The target is the gamma subunit of 2-oxoglutarate ferredoxin oxidoreductase from Desulforamulus.

Target sequence: MTEKMIISGFGGQGVMFMGKILAYAGMLTNKEVSWIPSYGPEMRGGTANCSVIVSDEEINCPVVNKPSLVVAMNGPSLEKFLPALIPGGLLVVNSSIVKNDVTRDDVRVLKIPAQELAAEKVGKANLANVVVLGAMLAKTDVLTLDDVVAALKEVVASKRPEMLAINRQALEVGMNYVKENQL

Starting binder sequence: NSYREEIAPLLEELEKYPDYEDDFSFFYLMFVRAIENGNESQLKRIVEELKYLLKQFKEEEEE

Backbone model:
């Protein structure tokens, strides 16, 4: 089983954190992983993306030219990376920010109002990235919610143990939104 | 050729690029986990990814 992911957005939207958590979760479950960060021309406040591979097989090329999953946290990321998504692949869109129409009909589209959900259901608007992460986990088979919680425990809770519960809540809010809306 | 020995010089050279320190710290965290798991293919992957990033940073610096 292999998932090739591109996660993209503005600086400050937690794009790199999302990718790091996914890669680390893959390692904790004895999968092969790659994580390659990339920054746009305006590093401080510009666009940022990362490529993440989680696989049961050895990874020979960490460059993701044909992602099976794209997370678009803003409009420019949607426009840049939607064309690269494979047919039948998953597009996850932060619909609080992205207002552009999705112009492909050969992909699965998951729209998540992440800012509203983080503010209203989690009580912490800056966890919108973790809400998106939870939503994508409802539609992926490579990692479970528990795999990602284990990664959060080691990456976040080692420094701030009190933050584990609210990050788990944010994951659950995103996942439950997908289930409750039959998406 | 031990990937365990290759990482220290790479990390030393990457210290010249402090804007990316958090990214390098994450690669080191992954490397430690790969050692604990005994996963040689992952150690190879991490070393190659660090070499790739170092090459990219050097090319940006030359501009």
């Amino acid at each position: 089983m292999t998932e090739k992911m591109i996660i993209s957005g503005f600086g400050g939207q937690g794009v790199m954190f999302m990718g790091k958590i996914l890669a680390y979760a893959g390692m904790l479950t004895n999968k092969e992983v790659s994580w390659i960060p990339s920054y746009g021309p305006e590093m401080r406040g510009g666009t940022a993306n990362c490529s993440v591979i989680v696989s049961d097989e050895e990874i020979n090329c960490p460059v993701v030219n044909k992602p099976s999953l794209v997370v678009a946290m803003n409009g420019p990321s949607l426009e840049k990376f939607l064309p690269a998504l494979i047919p039948g692949g998953l597009l996850v869109v932060n619909s609080s920010i992205v207002k552009n129409d999705v112009t492909r009909d050969d992909v699965r589209v998951l729209k998540i109002p992440a800012q509203e959900l983080a503010a209203e259901k989690v009580g912490k608007a800056n966890l919108a990235n973790v809400v998106v992460l939870g939503a994508m986990l409802a539609k992926t088979d490579v990692l479970t919610l528990d795999d990602v919680v284990a990664a959060l425990k080691e990456v976040v809770a080692s420094k701030r143990p009190e933050m584990l519960a609210i990050n788990r809540q944010a994951l659950e809010v995103g996942m439950n939104y997908v289930k409750e809306n039959q998406l | 050729n031990s990937y365990r020995e290759e990482i220290a010089p790479l990390l030393e050279e990457l210290e010249k690029y402090p804007d990316y320190e958090d990214d390098f710290s994450f690669f080191y965290l992954m490397f430690v986990r790969a050692i604990e798991n005994g996963n040689e293919s992952q150690l190879k992957r991490i070393v190659e990814e660090l070499k790739y990033l170092l090459k990219q940073f050097k090319e940006e610096e030359e501009e």

All structures and binding outcomes here are computed from models of the complex, not measured.

The starting binder is the first reference, the best design so far, and the first candidate changes it by D23E/S41E. Binder Asp23 forms a salt bridge with target Lys20, lies against Trp35 and hydrogen-bonds to Tyr39, while binder Ser41 hydrogen-bonds to target Glu32 and touches Glu58. The pair is predicted to strongly disfavor binding. No reliable complex emerges, but a glutamate at 41 could plausibly repel its acidic neighbors on the target.

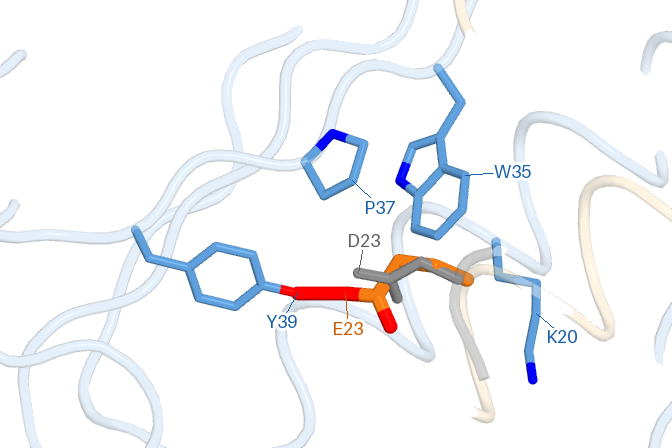
D23E near target Lys20, Trp35 and Tyr39, with the old side chain gray, the new one orange and target residues blue. These views use one predicted model apiece and draw its polar contacts as dashes; only those that persist from model to model count as bonds in the text.

D22L/D23Q replaces binder Asp22, which only grazes target Lys20, and again Asp23. This candidate is predicted to fall far short of the reference, and its placement is also uncertain. Removing neighboring negative charges near the lysine may hurt, though the first candidate kept the charge at 23 and fared badly too.

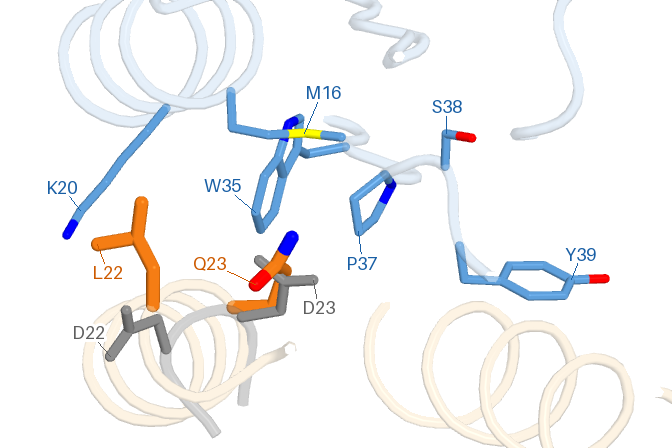
D22L/D23Q near target Lys20, Trp35 and Tyr39.

D22Y/R45Y pairs Asp22 with binder Arg45, which hydrogen-bonds to the backbone of target Ile59 and rests against Pro62. The result is a much looser binder in the model. It docks differently, with Tyr22 against target Phe17 and Val155, and Tyr45 against target Ile36, suggesting that the rings do not suit the original arrangement.

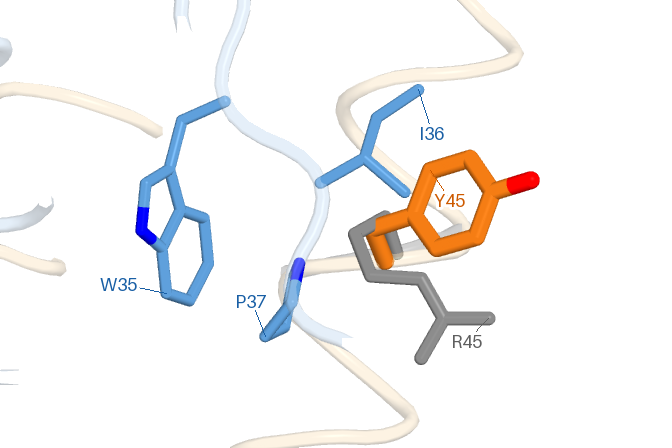
R45Y near target Trp35, Ile36 and Pro37, with the old binder laid onto the new pose.

In F26W/Q42N, binder Phe26 starts out nestled against target Lys20, Tyr24 and Trp35, and binder Gln42 touches target Met27 and hydrogen-bonds to the Val33 backbone. The changes have a roughly neutral influence on predicted binding. Trp26 lies against target Lys20, Ala23 and Trp35 and bonds to the Lys20 backbone, while Asn42 keeps the old contacts and adds target Lys31 and Glu32. Losses at target Trp35 and Ile36 elsewhere may offset the gains.

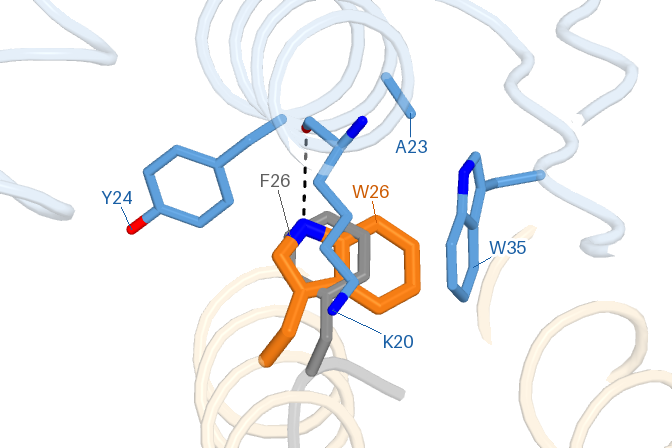
F26W among target Lys20, Ala23, Tyr24 and Trp35.

Q42W/E49M alters Gln42 along with binder Glu49, which lies against target Ser34 and Ile36. This candidate underperforms the reference in predicted binding. Met49 adds contact with target Trp35, and Trp42 touches target Met27 and Asn30 but loses the bond to Val33. The exposed backbone of this target strand may prefer polar partners to extra bulk.

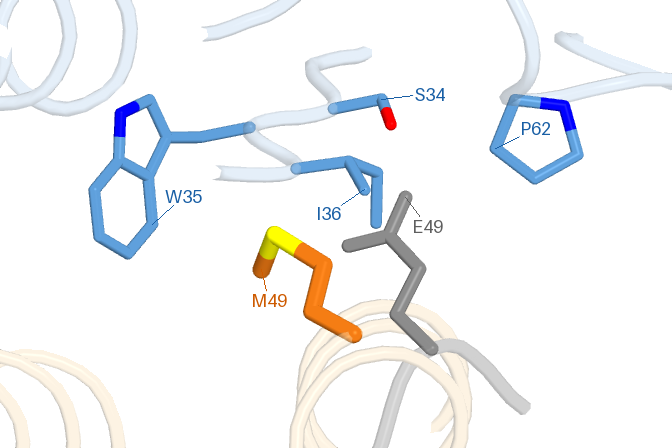
E49M near target Ser34, Trp35 and Ile36.

F26D/Y52H takes binder Phe26 from its partly aromatic surroundings and binder Tyr52 from target Ile36. The binder is predicted to be far looser, with no dependable docking. Burying a charge where a phenyl ring sat is a likely cost, although the smaller, more polar histidine may contribute.

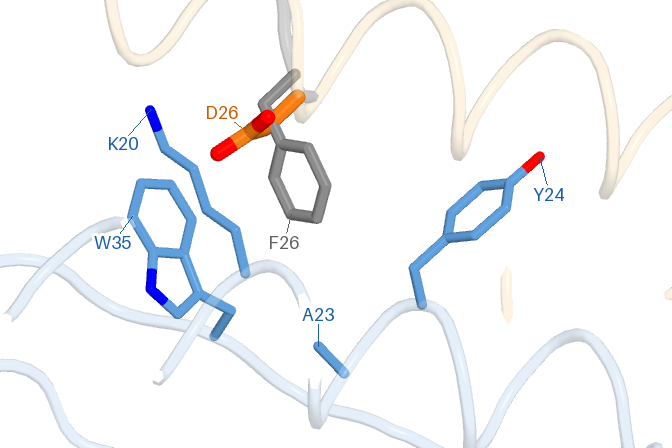
F26D near target Lys20, Tyr24 and Trp35, with the variant laid onto the earlier design's pose.

D23Q/Q42V revisits binder Asp23, the partner of target Lys20 and Tyr39, and binder Gln42, which bonds to target Val33. Together they strongly disfavor modelled binding. Gln23 touches only target Trp35 and Pro37, and Val42 only target Met27. Both positions lose their polar interactions, which probably explains the drop.

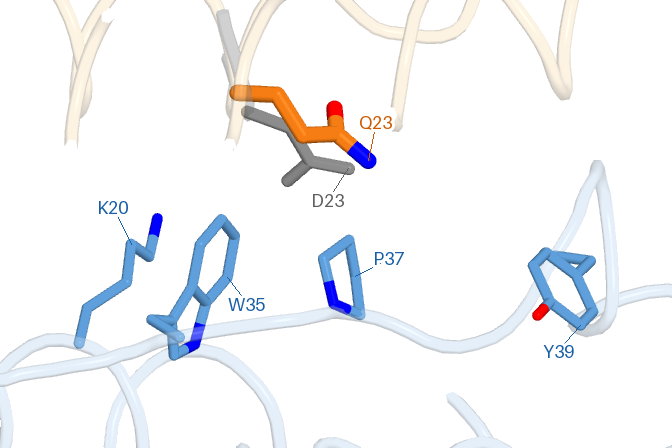
D23Q near target Lys20, Trp35, Pro37 and Tyr39.

N37K/R45S changes binder Asn37, in slight contact with target Met27 and Asn30, and binder Arg45, which reaches target Ile59 and Pro62. This candidate is expected to bind far less well than the reference. Lys37 bonds to the backbone of target Leu28, while Ser45 merely brushes target Glu32 and Val33. The arginine's loop contacts seem to go uncompensated, but either change could be responsible.

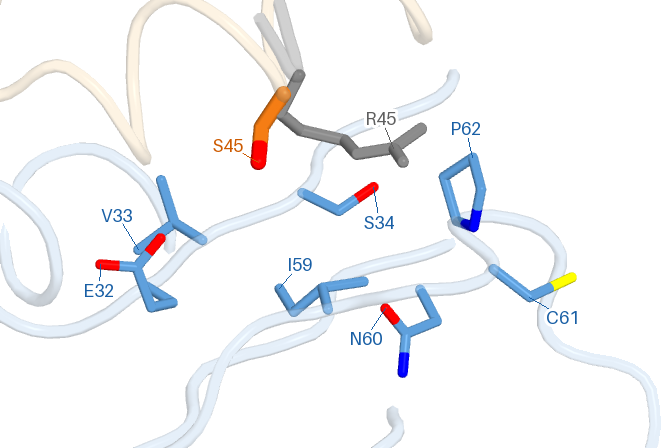
R45S near target Glu32, Val33, Ile59 and Pro62.

In F27W/R33H, binder Phe27 begins against target Trp35. Binder Arg33 hydrogen-bonds to target Tyr24, lies along Met27 and Leu28, and forms a salt bridge with Glu154. The result is a looser binder by prediction. Trp27 finds no new partner, and His33 keeps only the nonpolar contacts, probably lacking the reach and charge for the rest.

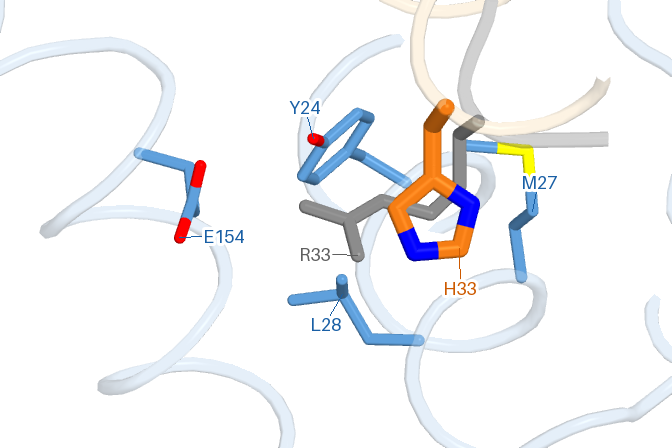
R33H near target Tyr24, Met27, Leu28 and Glu154.

R45S/E49Q again removes binder Arg45 from the target's Ile59 loop, this time alongside binder Glu49, beside target Ser34 and Ile36. The pair favors predicted binding and becomes the new reference. Ser45 hydrogen-bonds to the backbone of target Val33, and Gln49 to that of Val33 and Trp35, while binder Gln42 shifts its bond to target Lys31. Unlike glutamate, glutamine can both donate and accept hydrogen bonds, which suits an exposed strand edge. Since R45S also appeared in a poor candidate, its value seems to depend on the accompanying change.

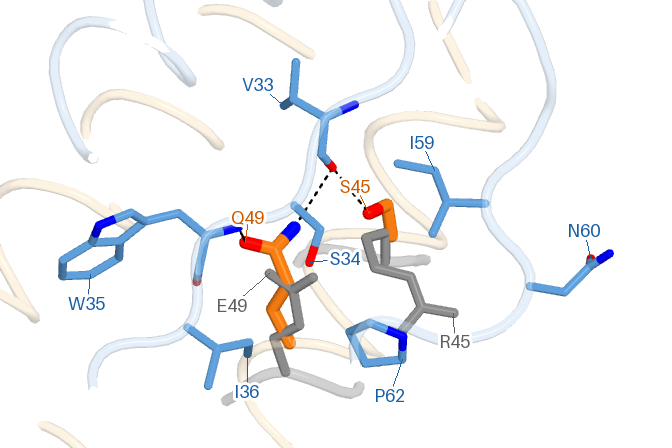
R45S/E49Q along target Val33, Ser34, Trp35 and Ile36.

F27I/F57Y changes binder Phe27, against target Trp35, and binder Phe57, against target Tyr39. This candidate about matches the reference in predicted binding and is not kept. Ile27 still meets the tryptophan, while Tyr57 makes no lasting contact, suggesting that an aromatic ring at 27 and the contact from 57 are dispensable.

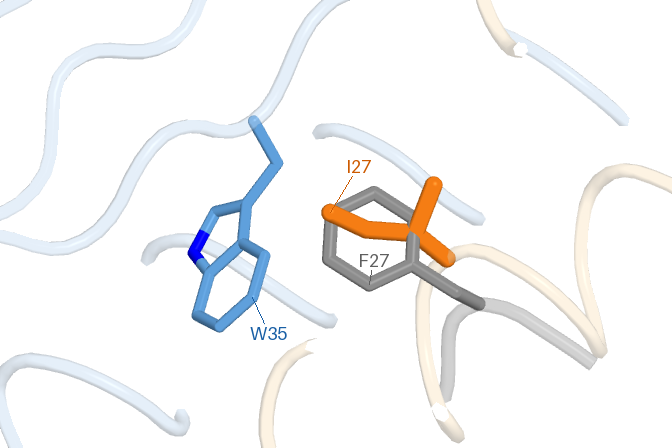
F27I beside target Trp35.

L29M/E48M replaces binder Leu29, which touches target Tyr24, and binder Glu48, which scarcely reaches target Pro62. The result is predicted to bind more tightly and is carried forward as the reference. Met29 keeps Tyr24 and extends to target Glu154 and Val155, while Met48 lies along the target loop from Ile59 to Pro62. Flexible nonpolar chains probably cover these surfaces better, though their shares cannot be separated. The gain comes despite binder Asp23 losing its salt bridge.

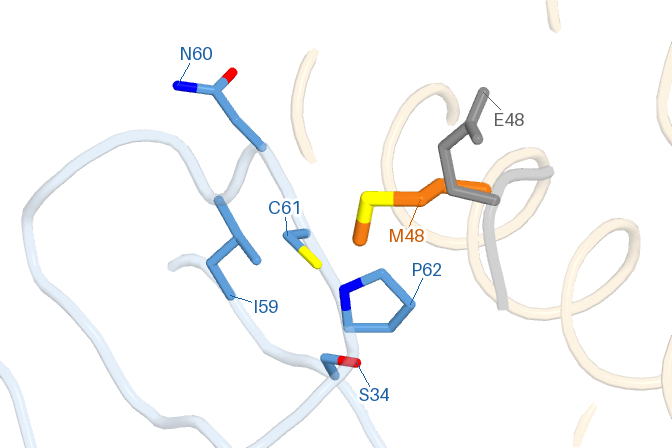
E48M beside target Ile59, Asn60, Cys61 and Pro62.

R33V/N37R removes binder Arg33, with its links to target Tyr24 and Glu154, and binder Asn37, now bonded to the backbone of target Met27. The changes disfavor binding in the model. Val33 touches only target Met27, while Arg37 hydrogen-bonds to target Met27, Leu28 and Asn30. These bonds apparently cannot replace what the arginine did at 33.

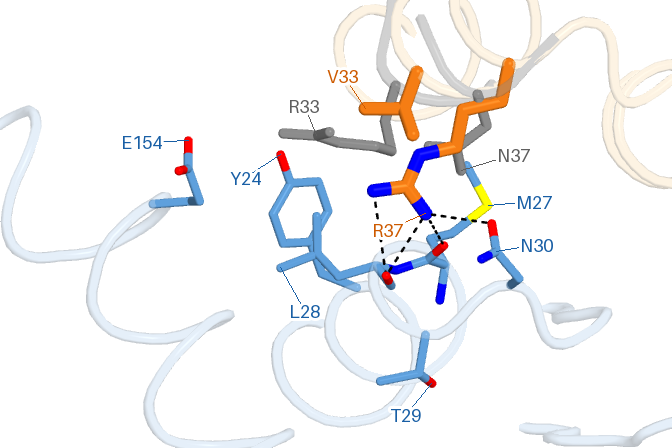
R33V/N37R near target Tyr24, Met27, Leu28, Asn30 and Glu154.

F27M/N39R alters binder Phe27, at target Trp35, and binder Asn39, a loop residue hydrogen-bonded to target Asn30. This candidate is predicted to underperform the reference. Met27 of the binder retains the tryptophan contact, and Arg39 bonds to the target's Asn30 backbone and forms a salt bridge with Glu32. Some contacts slip elsewhere, but nothing clearly explains the decline.

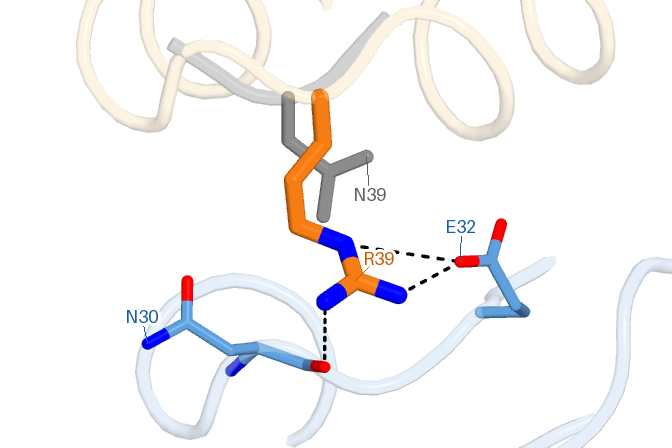
N39R near target Asn30 and Glu32.

N37R/L53I changes binder Asn37, bonded to target Met27, and binder Leu53, resting on target Pro37. The modelled binder is looser than the reference. Ile53 adds target Ile36, and Arg37 bonds to target Leu28 and Asn30, while binder Arg33 and Asn39 lose their respective contacts with those same residues. A long side chain at 37 may compete with its neighbors.

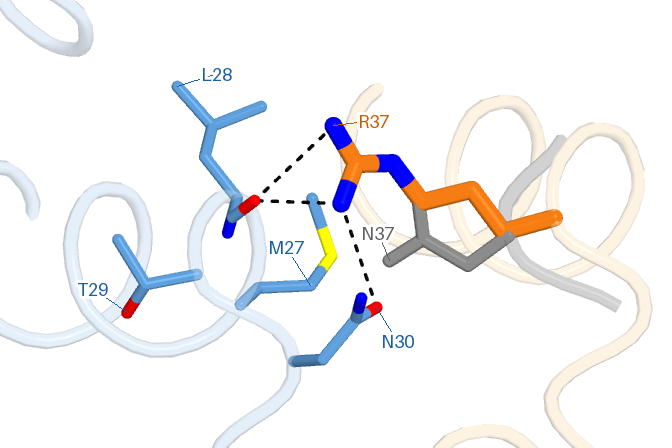
N37R near target Met27, Leu28 and Asn30.

K16N/R33V combines binder Lys16, which has no persistent target contact, with binder Arg33, the partner of target Tyr24 and Glu154. The pair is predicted to strongly disfavor binding. Asn16 also stays clear of the target, and Val33 retains nonpolar contacts but neither the hydrogen bond nor the salt bridge. Losing the arginine is the likelier cause, although an indirect effect from position 16 remains possible.

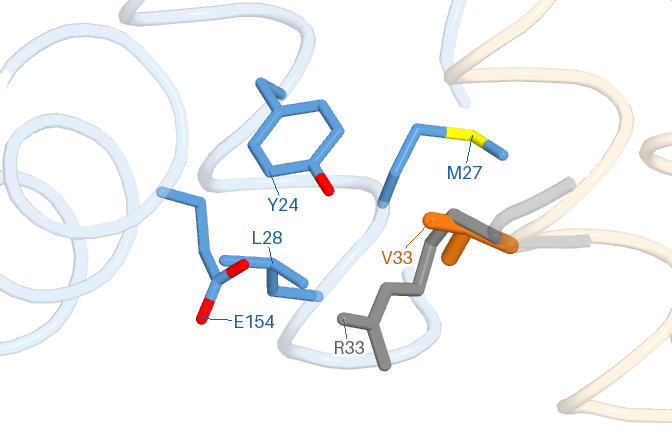
R33V near target Tyr24, Met27, Leu28 and Glu154.

M48Q/L53A replaces binder Met48, spread along the target's Ile59 loop, and binder Leu53, on target Pro37. This candidate trails the reference in predicted binding. Gln48 touches only target Pro62 and Ala53 has no steady partner, so reduced nonpolar coverage is a reasonable explanation.

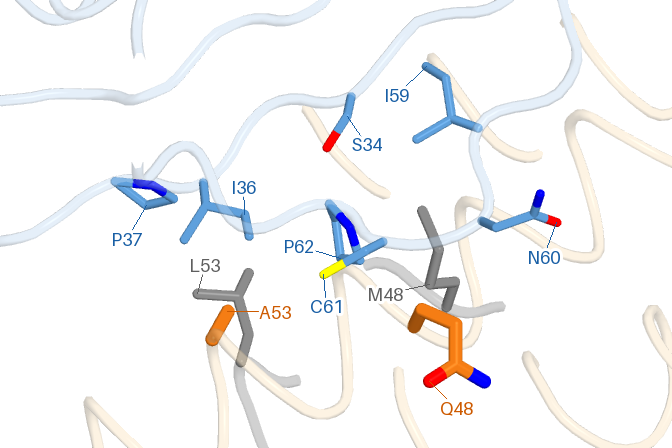
M48Q/L53A near target Pro37 and the loop from Ile59 to Pro62.

D22N/M48V changes binder Asp22, at the fringe of target Lys20, and again the loop-covering Met48. The result is expected to be a looser binder. Asn22 remains marginal, while Val48 reaches only target Pro62. Together with the glutamine result, this suggests that position 48 needs length as well as nonpolar character.

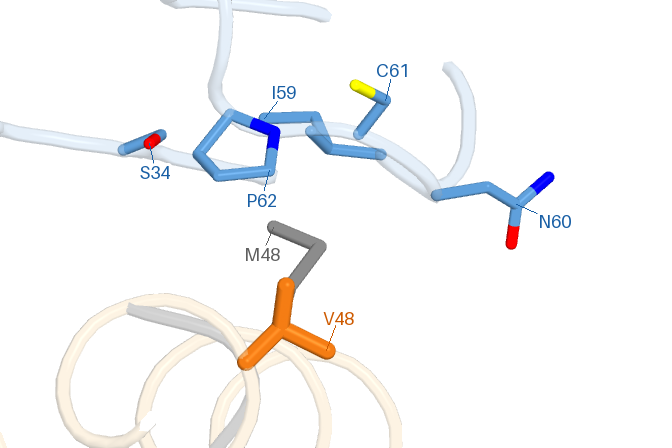
M48V near target Ile59, Asn60, Cys61 and Pro62.

The best design carries L29M/R45S/E48M/E49Q. It has a confidently modelled interface and is predicted to bind far better than the starting binder.

Final sequence: NSYREEIAPLLEELEKYPDYEDDFSFFYMMFVRAIENGNESQLKSIVMQLKYLLKQFKEEEEE

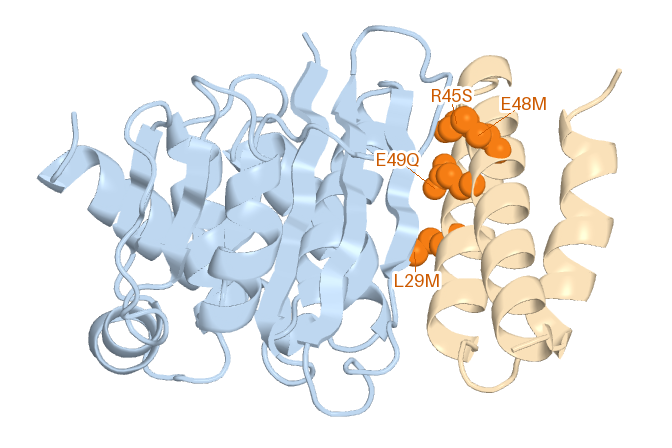
The final complex, with the target pale blue, the binder pale orange and side chains that differ from the start as orange spheres.

Because changes came in pairs, what this target wants from any one position is an inference. Against the target helix bearing Lys20, Tyr24 and Met27, the predictions favor an aromatic residue at binder position 26, methionines at 29 and 30, and an arginine at 33 that reaches target Tyr24 and Glu154. Aspartate remains the choice at 23, near target Trp35 and Tyr39, even without its salt bridge.

Along the target strand through Val33 and Trp35, the predictions favor neutral side chains that hydrogen-bond to backbone: glutamine or asparagine at binder position 42, and serine at 45 together with glutamine at 49. Beside these, they favor long, nonpolar Met48 over the target's Ile59 loop, with binder Tyr52 and Leu53 covering target Ile36 and Pro37.

The modelled results argue against shortening the side chains at binder positions 33 or 48, putting a charge at 26, placing glutamate at 41, making 42 nonpolar, and adding long basic residues at 37 or 39, even where those gain new hydrogen bonds.